# A nanobody against an eL8/eL30/eS12/Gadd45 domain protein

The target is a ribosomal protein eL8/eL30/eS12/Gadd45 domain-containing protein.

Target sequence: MTEDLRNALEEKKVILGSKRTLKYLKLGNVKKVIISSNAPESVKKDVEHYTKLTGIELETFDGTSKQLGIFCGKPFSISALAVVSK

Starting nanobody, numbered sequentially along the chain: QVQLQESGGGLVQAGSSLRLACAATGSIFRFYSLGWYRQAPGKQRGMVAIINRDGETNYADSVKGRFTISRDNAKNTVYLQMNSLKPEDTATYYCHATERRRTSRSSYADYYWGQGTQVTVSS

All structures here, and all verdicts on whether binding rises, falls or holds, are computed rather than measured.

## CDR1, CDR3 and the target backbone

How does S33K/E56Y/A109E in the nanobody alter its predicted recognition of the target?

Result: Recognition worsens, and the candidate has no reliable modelled pose. In the parent sequence, S33 hydrogen-bonds to the backbone of target L53 and G55, E56 forms a salt bridge with target K52, and A109 packs and hydrogen-bonds against target K31. Any of the three substitutions could be responsible.

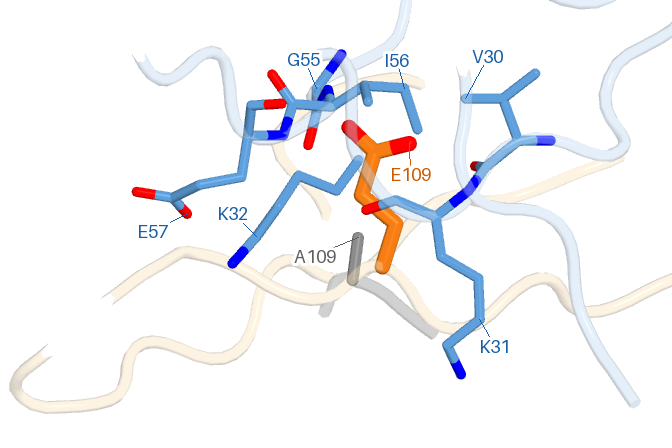
A109E is overlaid on the parent's pose near target V30, K31 and K32, with the old side chain gray, the new one orange and target residues blue. Here and below, any dashes link polar atoms that lie close in one sampled model; a bond that most other predictions lack is treated as absent in the text.

Is T98S a predicted gain, loss or neutral change for binding?

Result: Loss, with no dependable pose. T98 in CDR3 hydrogen-bonds to the backbone of target T54 and packs against T54 and G55. Serine keeps the hydroxyl but lacks the methyl group, suggesting that nonpolar bulk matters here.

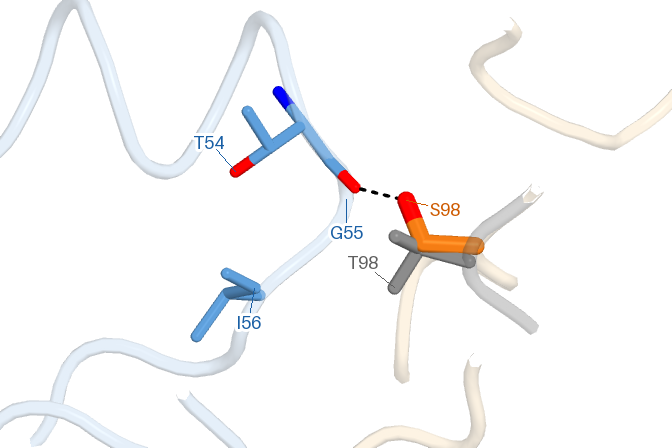
T98S is shown beside target T54, G55 and I56.

Is S33L expected to make the nanobody a weaker binder?

Result: Yes, weaker, and its placement becomes uncertain. Leucine cannot reproduce serine's side-chain hydrogen bonding to the target backbone, and it may crowd the spot where S33 rests on target T54.

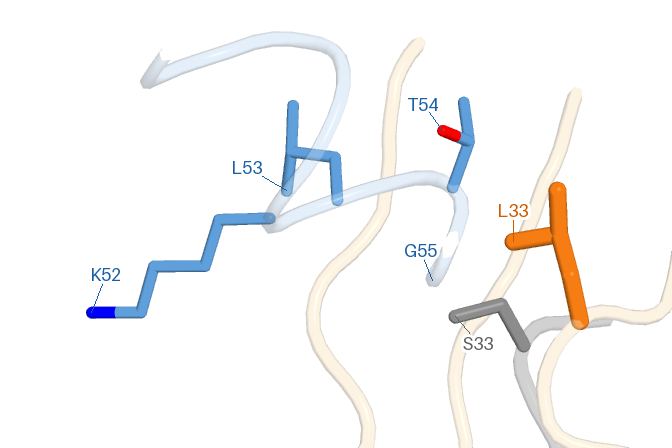
S33L is shown beside target L53, T54 and G55.

What does Y111D do to predicted affinity?

Result: It reduces it, leaving no convincing pose. Y111 in CDR3 lies across target N29, V30, K31 and S85. Aspartate covers less surface and brings a charge that may be costly to bury, even near a lysine.

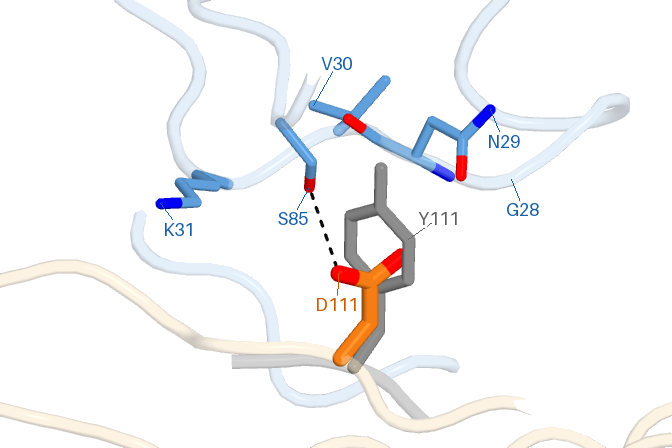
Y111D is shown with target N29, V30, K31 and S85.

How does S33Q/A109W/Y111H alter modelled recognition?

Result: Recognition worsens, and no pose can be trusted. Two small residues close to the target backbone grow larger, while the ring covering target N29 to K31 becomes smaller and more polar. Crowding is plausible, but the effects cannot be separated.

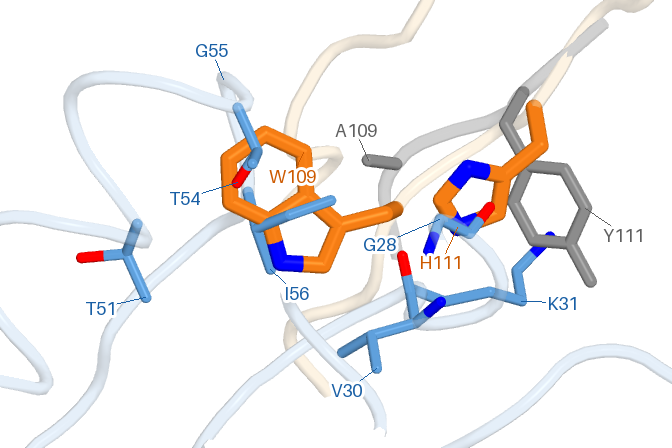
Y111H and A109W are overlaid on the parent's pose near target V30, K31, T54 and I56.

## CDR2 and the length of CDR3

Does S107A count as a gain, a loss or neutral in the prediction?

Result: Neutral, so the parent sequence stays. S107 in CDR3 only grazes target K32 and E57, while alanine packs against E57. The hydroxyl appears dispensable.

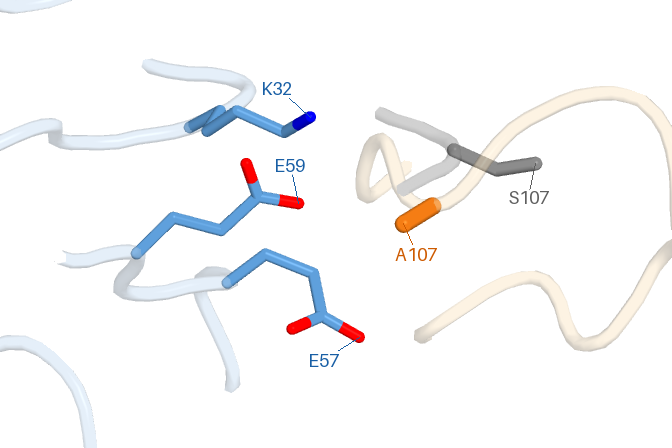
S107A is shown near target K32, E57 and E59.

Does I50V/S106T/D110G make this a weaker binder in the model?

Result: Yes, and the candidate lacks a credible pose. Valine shortens the CDR2 side chain that packs on target L53. Glycine removes the salt bridge from D110 to target K31 and may loosen CDR3. S106 has no stable contact to lose, but no single substitution can be blamed.

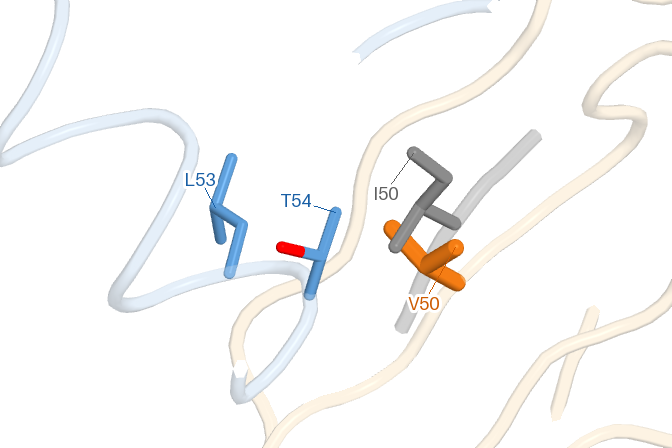
I50V is shown beside target L53 and T54.

What is I50E predicted to do to affinity?

Result: It reduces it, with no reliable pose remaining. I50 meets the hydrophobic side chain of target L53, probably a poor partner for a carboxylate that needs water or a countercharge.

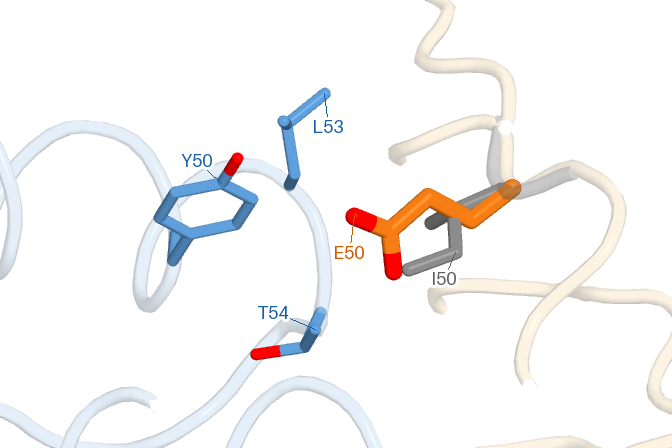
I50E is overlaid on the parent's pose near target Y50, L53 and T54.

How does E56D alter computed recognition?

Result: Recognition is essentially unchanged, and the parent sequence is kept. The shorter CDR2 acid loses the salt bridge to target K52 and only brushes K52 and L53, while binder R100 gains packing on target E57. The K52 bridge seems to be optional.

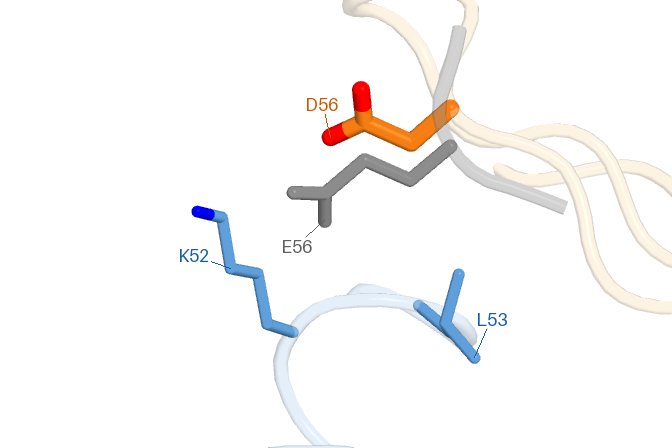
E56D is shown near target K52 and L53.

Is S107T/A109P/Y111H a modelled gain, loss or neutral change?

Result: Loss, without a trustworthy pose. A109 pairs backbone to backbone with target K31, and proline, which has no amide hydrogen, could disrupt that pairing. The candidate also changes the ring at 111 and the lightly engaged S107, so this explanation remains tentative.

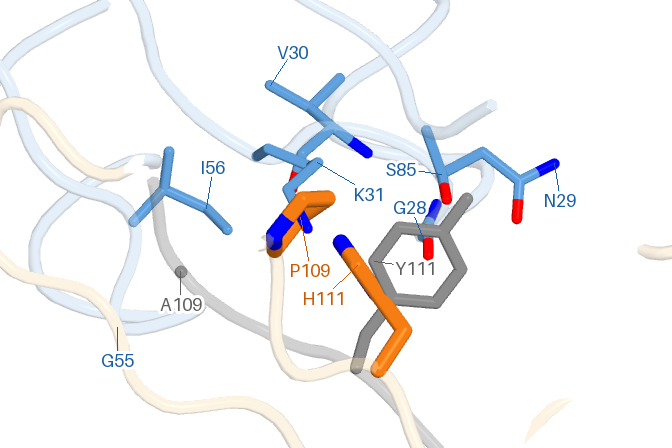
Y111H and A109P are overlaid on the parent's pose near target N29, V30 and K31.

Is Y111P predicted to weaken binding?

Result: Yes, and the complex cannot be modelled with confidence. Proline gives up tyrosine's broad contact with target N29 to K31 and S85. Its rigid backbone may also distort the stretch that holds binder A109 against target K31.

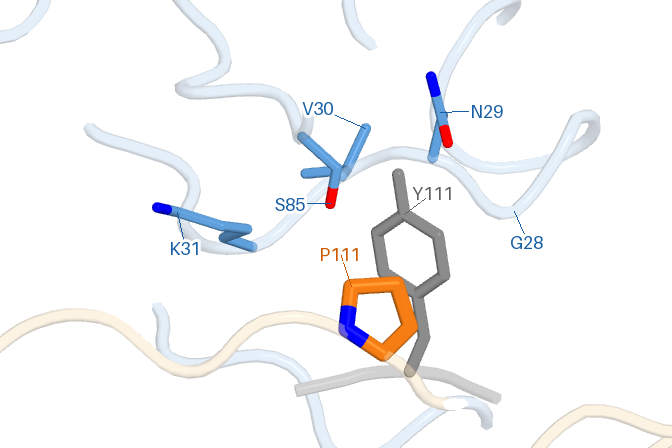
P111 replaces tyrosine near target N29, V30, K31 and S85.

What does E56L/N58R/R105K do to expected affinity?

Result: It reduces it, and no firm pose emerges. Leucine removes the acid facing target K52, while arginine puts a long, positive side chain where N58 packs on target L53. Together they may make CDR2 less compatible with this lysine-bearing helix. R105 has no lasting contact, and none of the substitutions is tested alone.

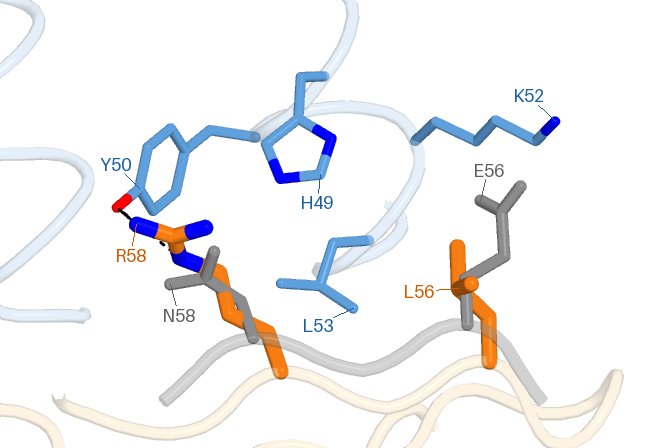
N58R and E56L are shown near target Y50, K52 and L53.

## The base of CDR3 and neighbouring CDR1

How does T98I alter predicted recognition?

Result: Recognition improves, and this candidate becomes the parent sequence. Isoleucine gives up the hydrogen bond to target T54 and packs on T54 and I56. CDR1 contacts shift too: S33 loses its bonds to target L53 and G55, while Y32 bonds to the backbone of target K52 and packs on T54 and G55. Taken with T98S, this suggests that position 98 needs nonpolar bulk more than a hydroxyl.

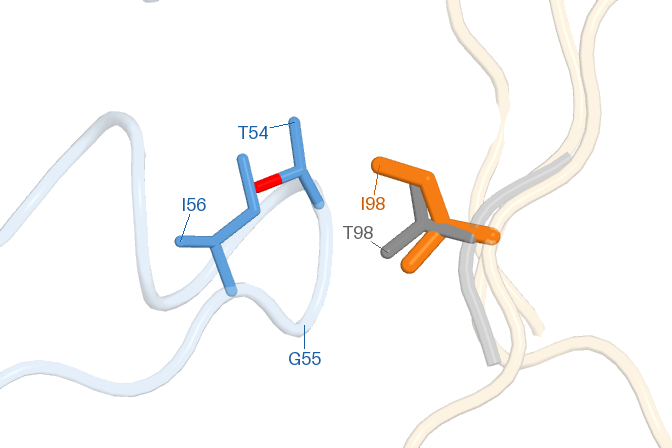
T98I is shown beside target T54, G55 and I56.

Is F29S computed to be a gain, a loss or neutral?

Result: Loss. Neither residue at this CDR1 position holds a steady contact with the target, yet the salt bridge between binder R100 and target E57 disappears. Direct contacts at 29 do not explain this; phenylalanine may support the shape of the loops.

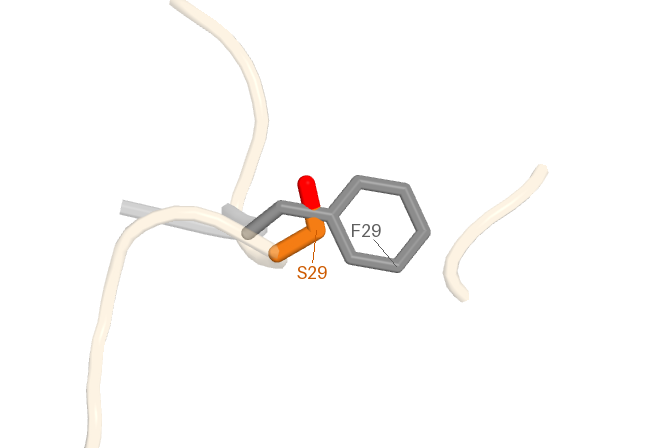
F29S is shown with no target residue close enough to draw.

Does Y111F make the nanobody a weaker predicted binder?

Result: No, binding is about the same, and the parent sequence stands. In this parent, Y111 also hydrogen-bonds to the backbone of target N29. Phenylalanine loses that bond but keeps the packing on target N29, V30, K31 and S85, and binder I50 gains contact with target T54. The ring apparently suffices without the hydroxyl.

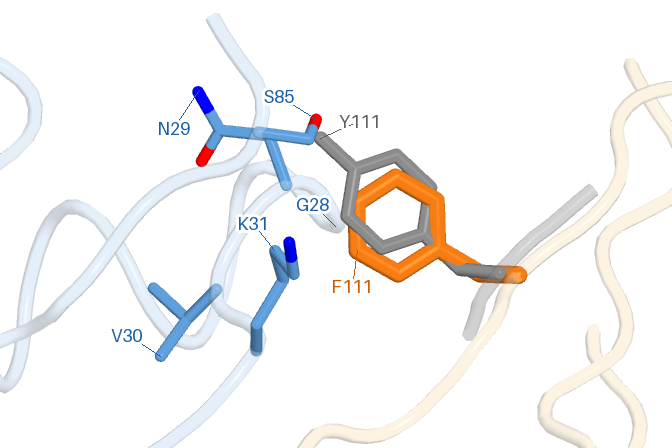
Y111F is shown with target N29, V30, K31 and S85.

## CDR2 and CDR3 at the target's loops and helix

What does G55L/R105S/Y111N do to modelled affinity?

Result: It raises it greatly, and all three substitutions enter the parent sequence. N111 trades broad ring packing for hydrogen bonds to the backbone of target N29 and V30, still packing on N29. Binder L55 makes no steady contact, and S105 only skims target M1 and D4.

Elsewhere, binder W113 gains packing on target N29 and I50 on target T54. I98 shifts from target T54 and I56 to G55, and H96 loses its bond to target G28. A neutral amide may suit this backbone in a way that charged aspartate does not, but the gain belongs to the three substitutions together.

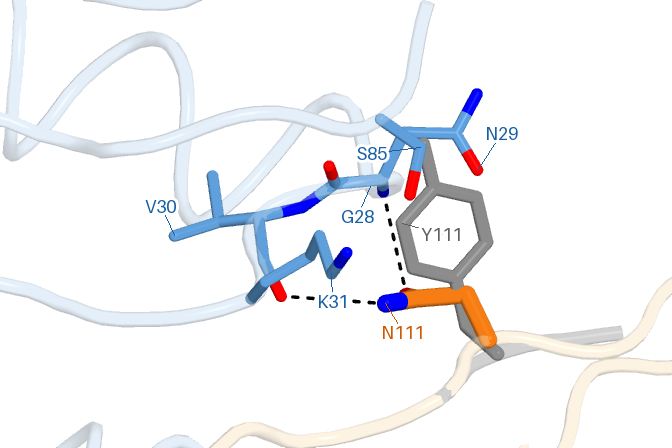
Y111N is shown with target G28, N29, V30 and K31.

How does T103S/S105R/N111F alter recognition in the model?

Result: Recognition worsens. F111 restores ring packing but loses asparagine's backbone bonds, and neither S103 nor R105 holds a target contact. Binder H96 and I98 return to their earlier contacts, while W113 leaves target N29 and I50 leaves target Y50. The outcome fits a preference for N111, though S105 is lost at the same time.

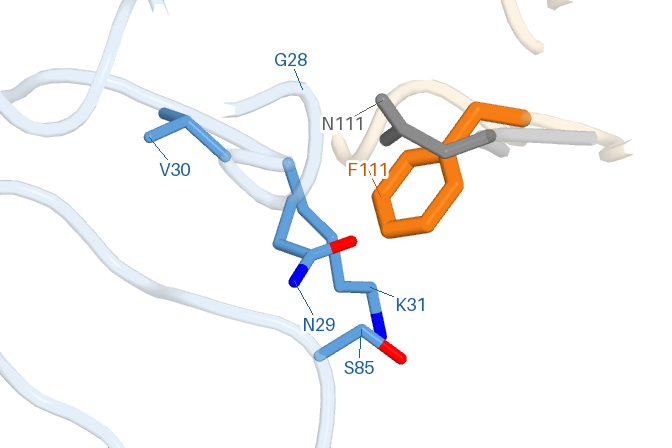
N111F is shown with target N29, V30, K31 and S85.

Is I50Y a gain, a loss or neutral for predicted binding?

Result: A large loss. Binder I50 packs on target Y50, L53 and T54, whereas the new tyrosine keeps only L53 and T54. Binder I98 also leaves target G55. A salt bridge from binder E56 to target K52 and a hydrogen bond replacing S107's packing on target E57 do not compensate. The patch probably fits a branched aliphatic side chain better than a large ring.

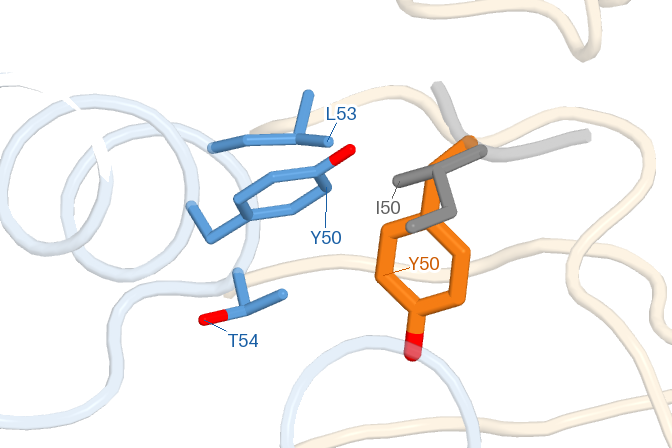
Binder I50Y is shown against target Y50, L53 and T54.

Is I98V/T103S/N111Y expected to weaken binding?

Result: Yes, so the parent sequence is retained. V98 still packs on target G55, and S103 remains out of steady contact. Y111 keeps the bond to target N29 and adds packing, but loses the bond to V30. Binder H96 regains target G28, while framework M47 loses its backbone bond to target K26, I50 leaves target Y50 and S107 leaves target E57. N111 again looks preferable, though it is not isolated.

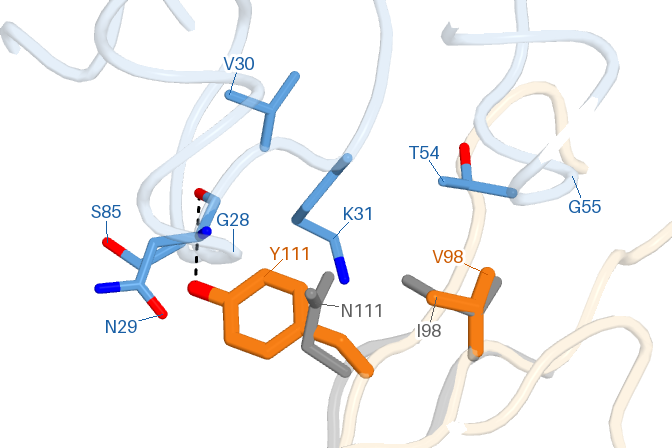
N111Y and I98V are shown near target N29, V30, K31 and G55.

## What the target asks of a binder

The best design carries G55L/T98I/R105S/Y111N. It is predicted to bind far better than the starting nanobody, with moderate confidence in the interface.

Final sequence: QVQLQESGGGLVQAGSSLRLACAATGSIFRFYSLGWYRQAPGKQRGMVAIINRDLETNYADSVKGRFTISRDNAKNTVYLQMNSLKPEDTATYYCHAIERRRTSSSSYADNYWGQGTQVTVSS

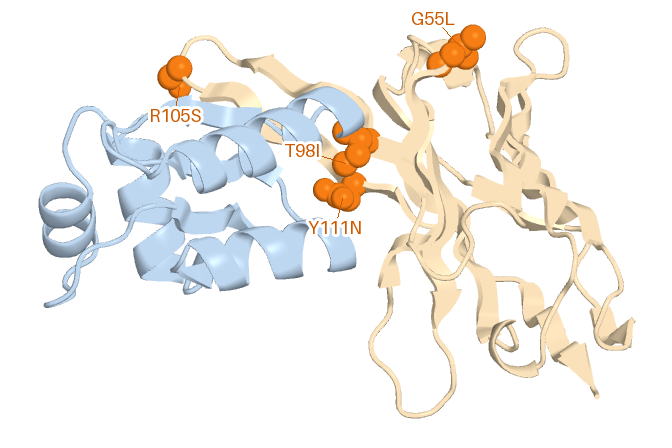
The final complex shows the target in pale blue and the binder in pale orange, with side chains that differ from the start as orange spheres.

Along target Y50 to G55, the predictions favor isoleucine at binder positions 50 and 98 and a small polar residue at 33. Binder Y32, N52 and N58 complete this patch, and R100 pairs with target E57 beside it.

Along target K26 to K32, they favor backbone hydrogen bonds from binder R45, M47, A109 and N111, with packing from Y37, Y108 and W113. Asparagine at 111 is favored in the company of L55 and S105, although tyrosine and phenylalanine also support a modelled complex.

Alanine at binder 107 and aspartate at 56 appear tolerated. The predictions argue against glutamate or tyrosine at 50, leucine at 33, serine at 98, aspartate or proline at 111, and serine in place of F29, even though F29 has no steady contact with the target.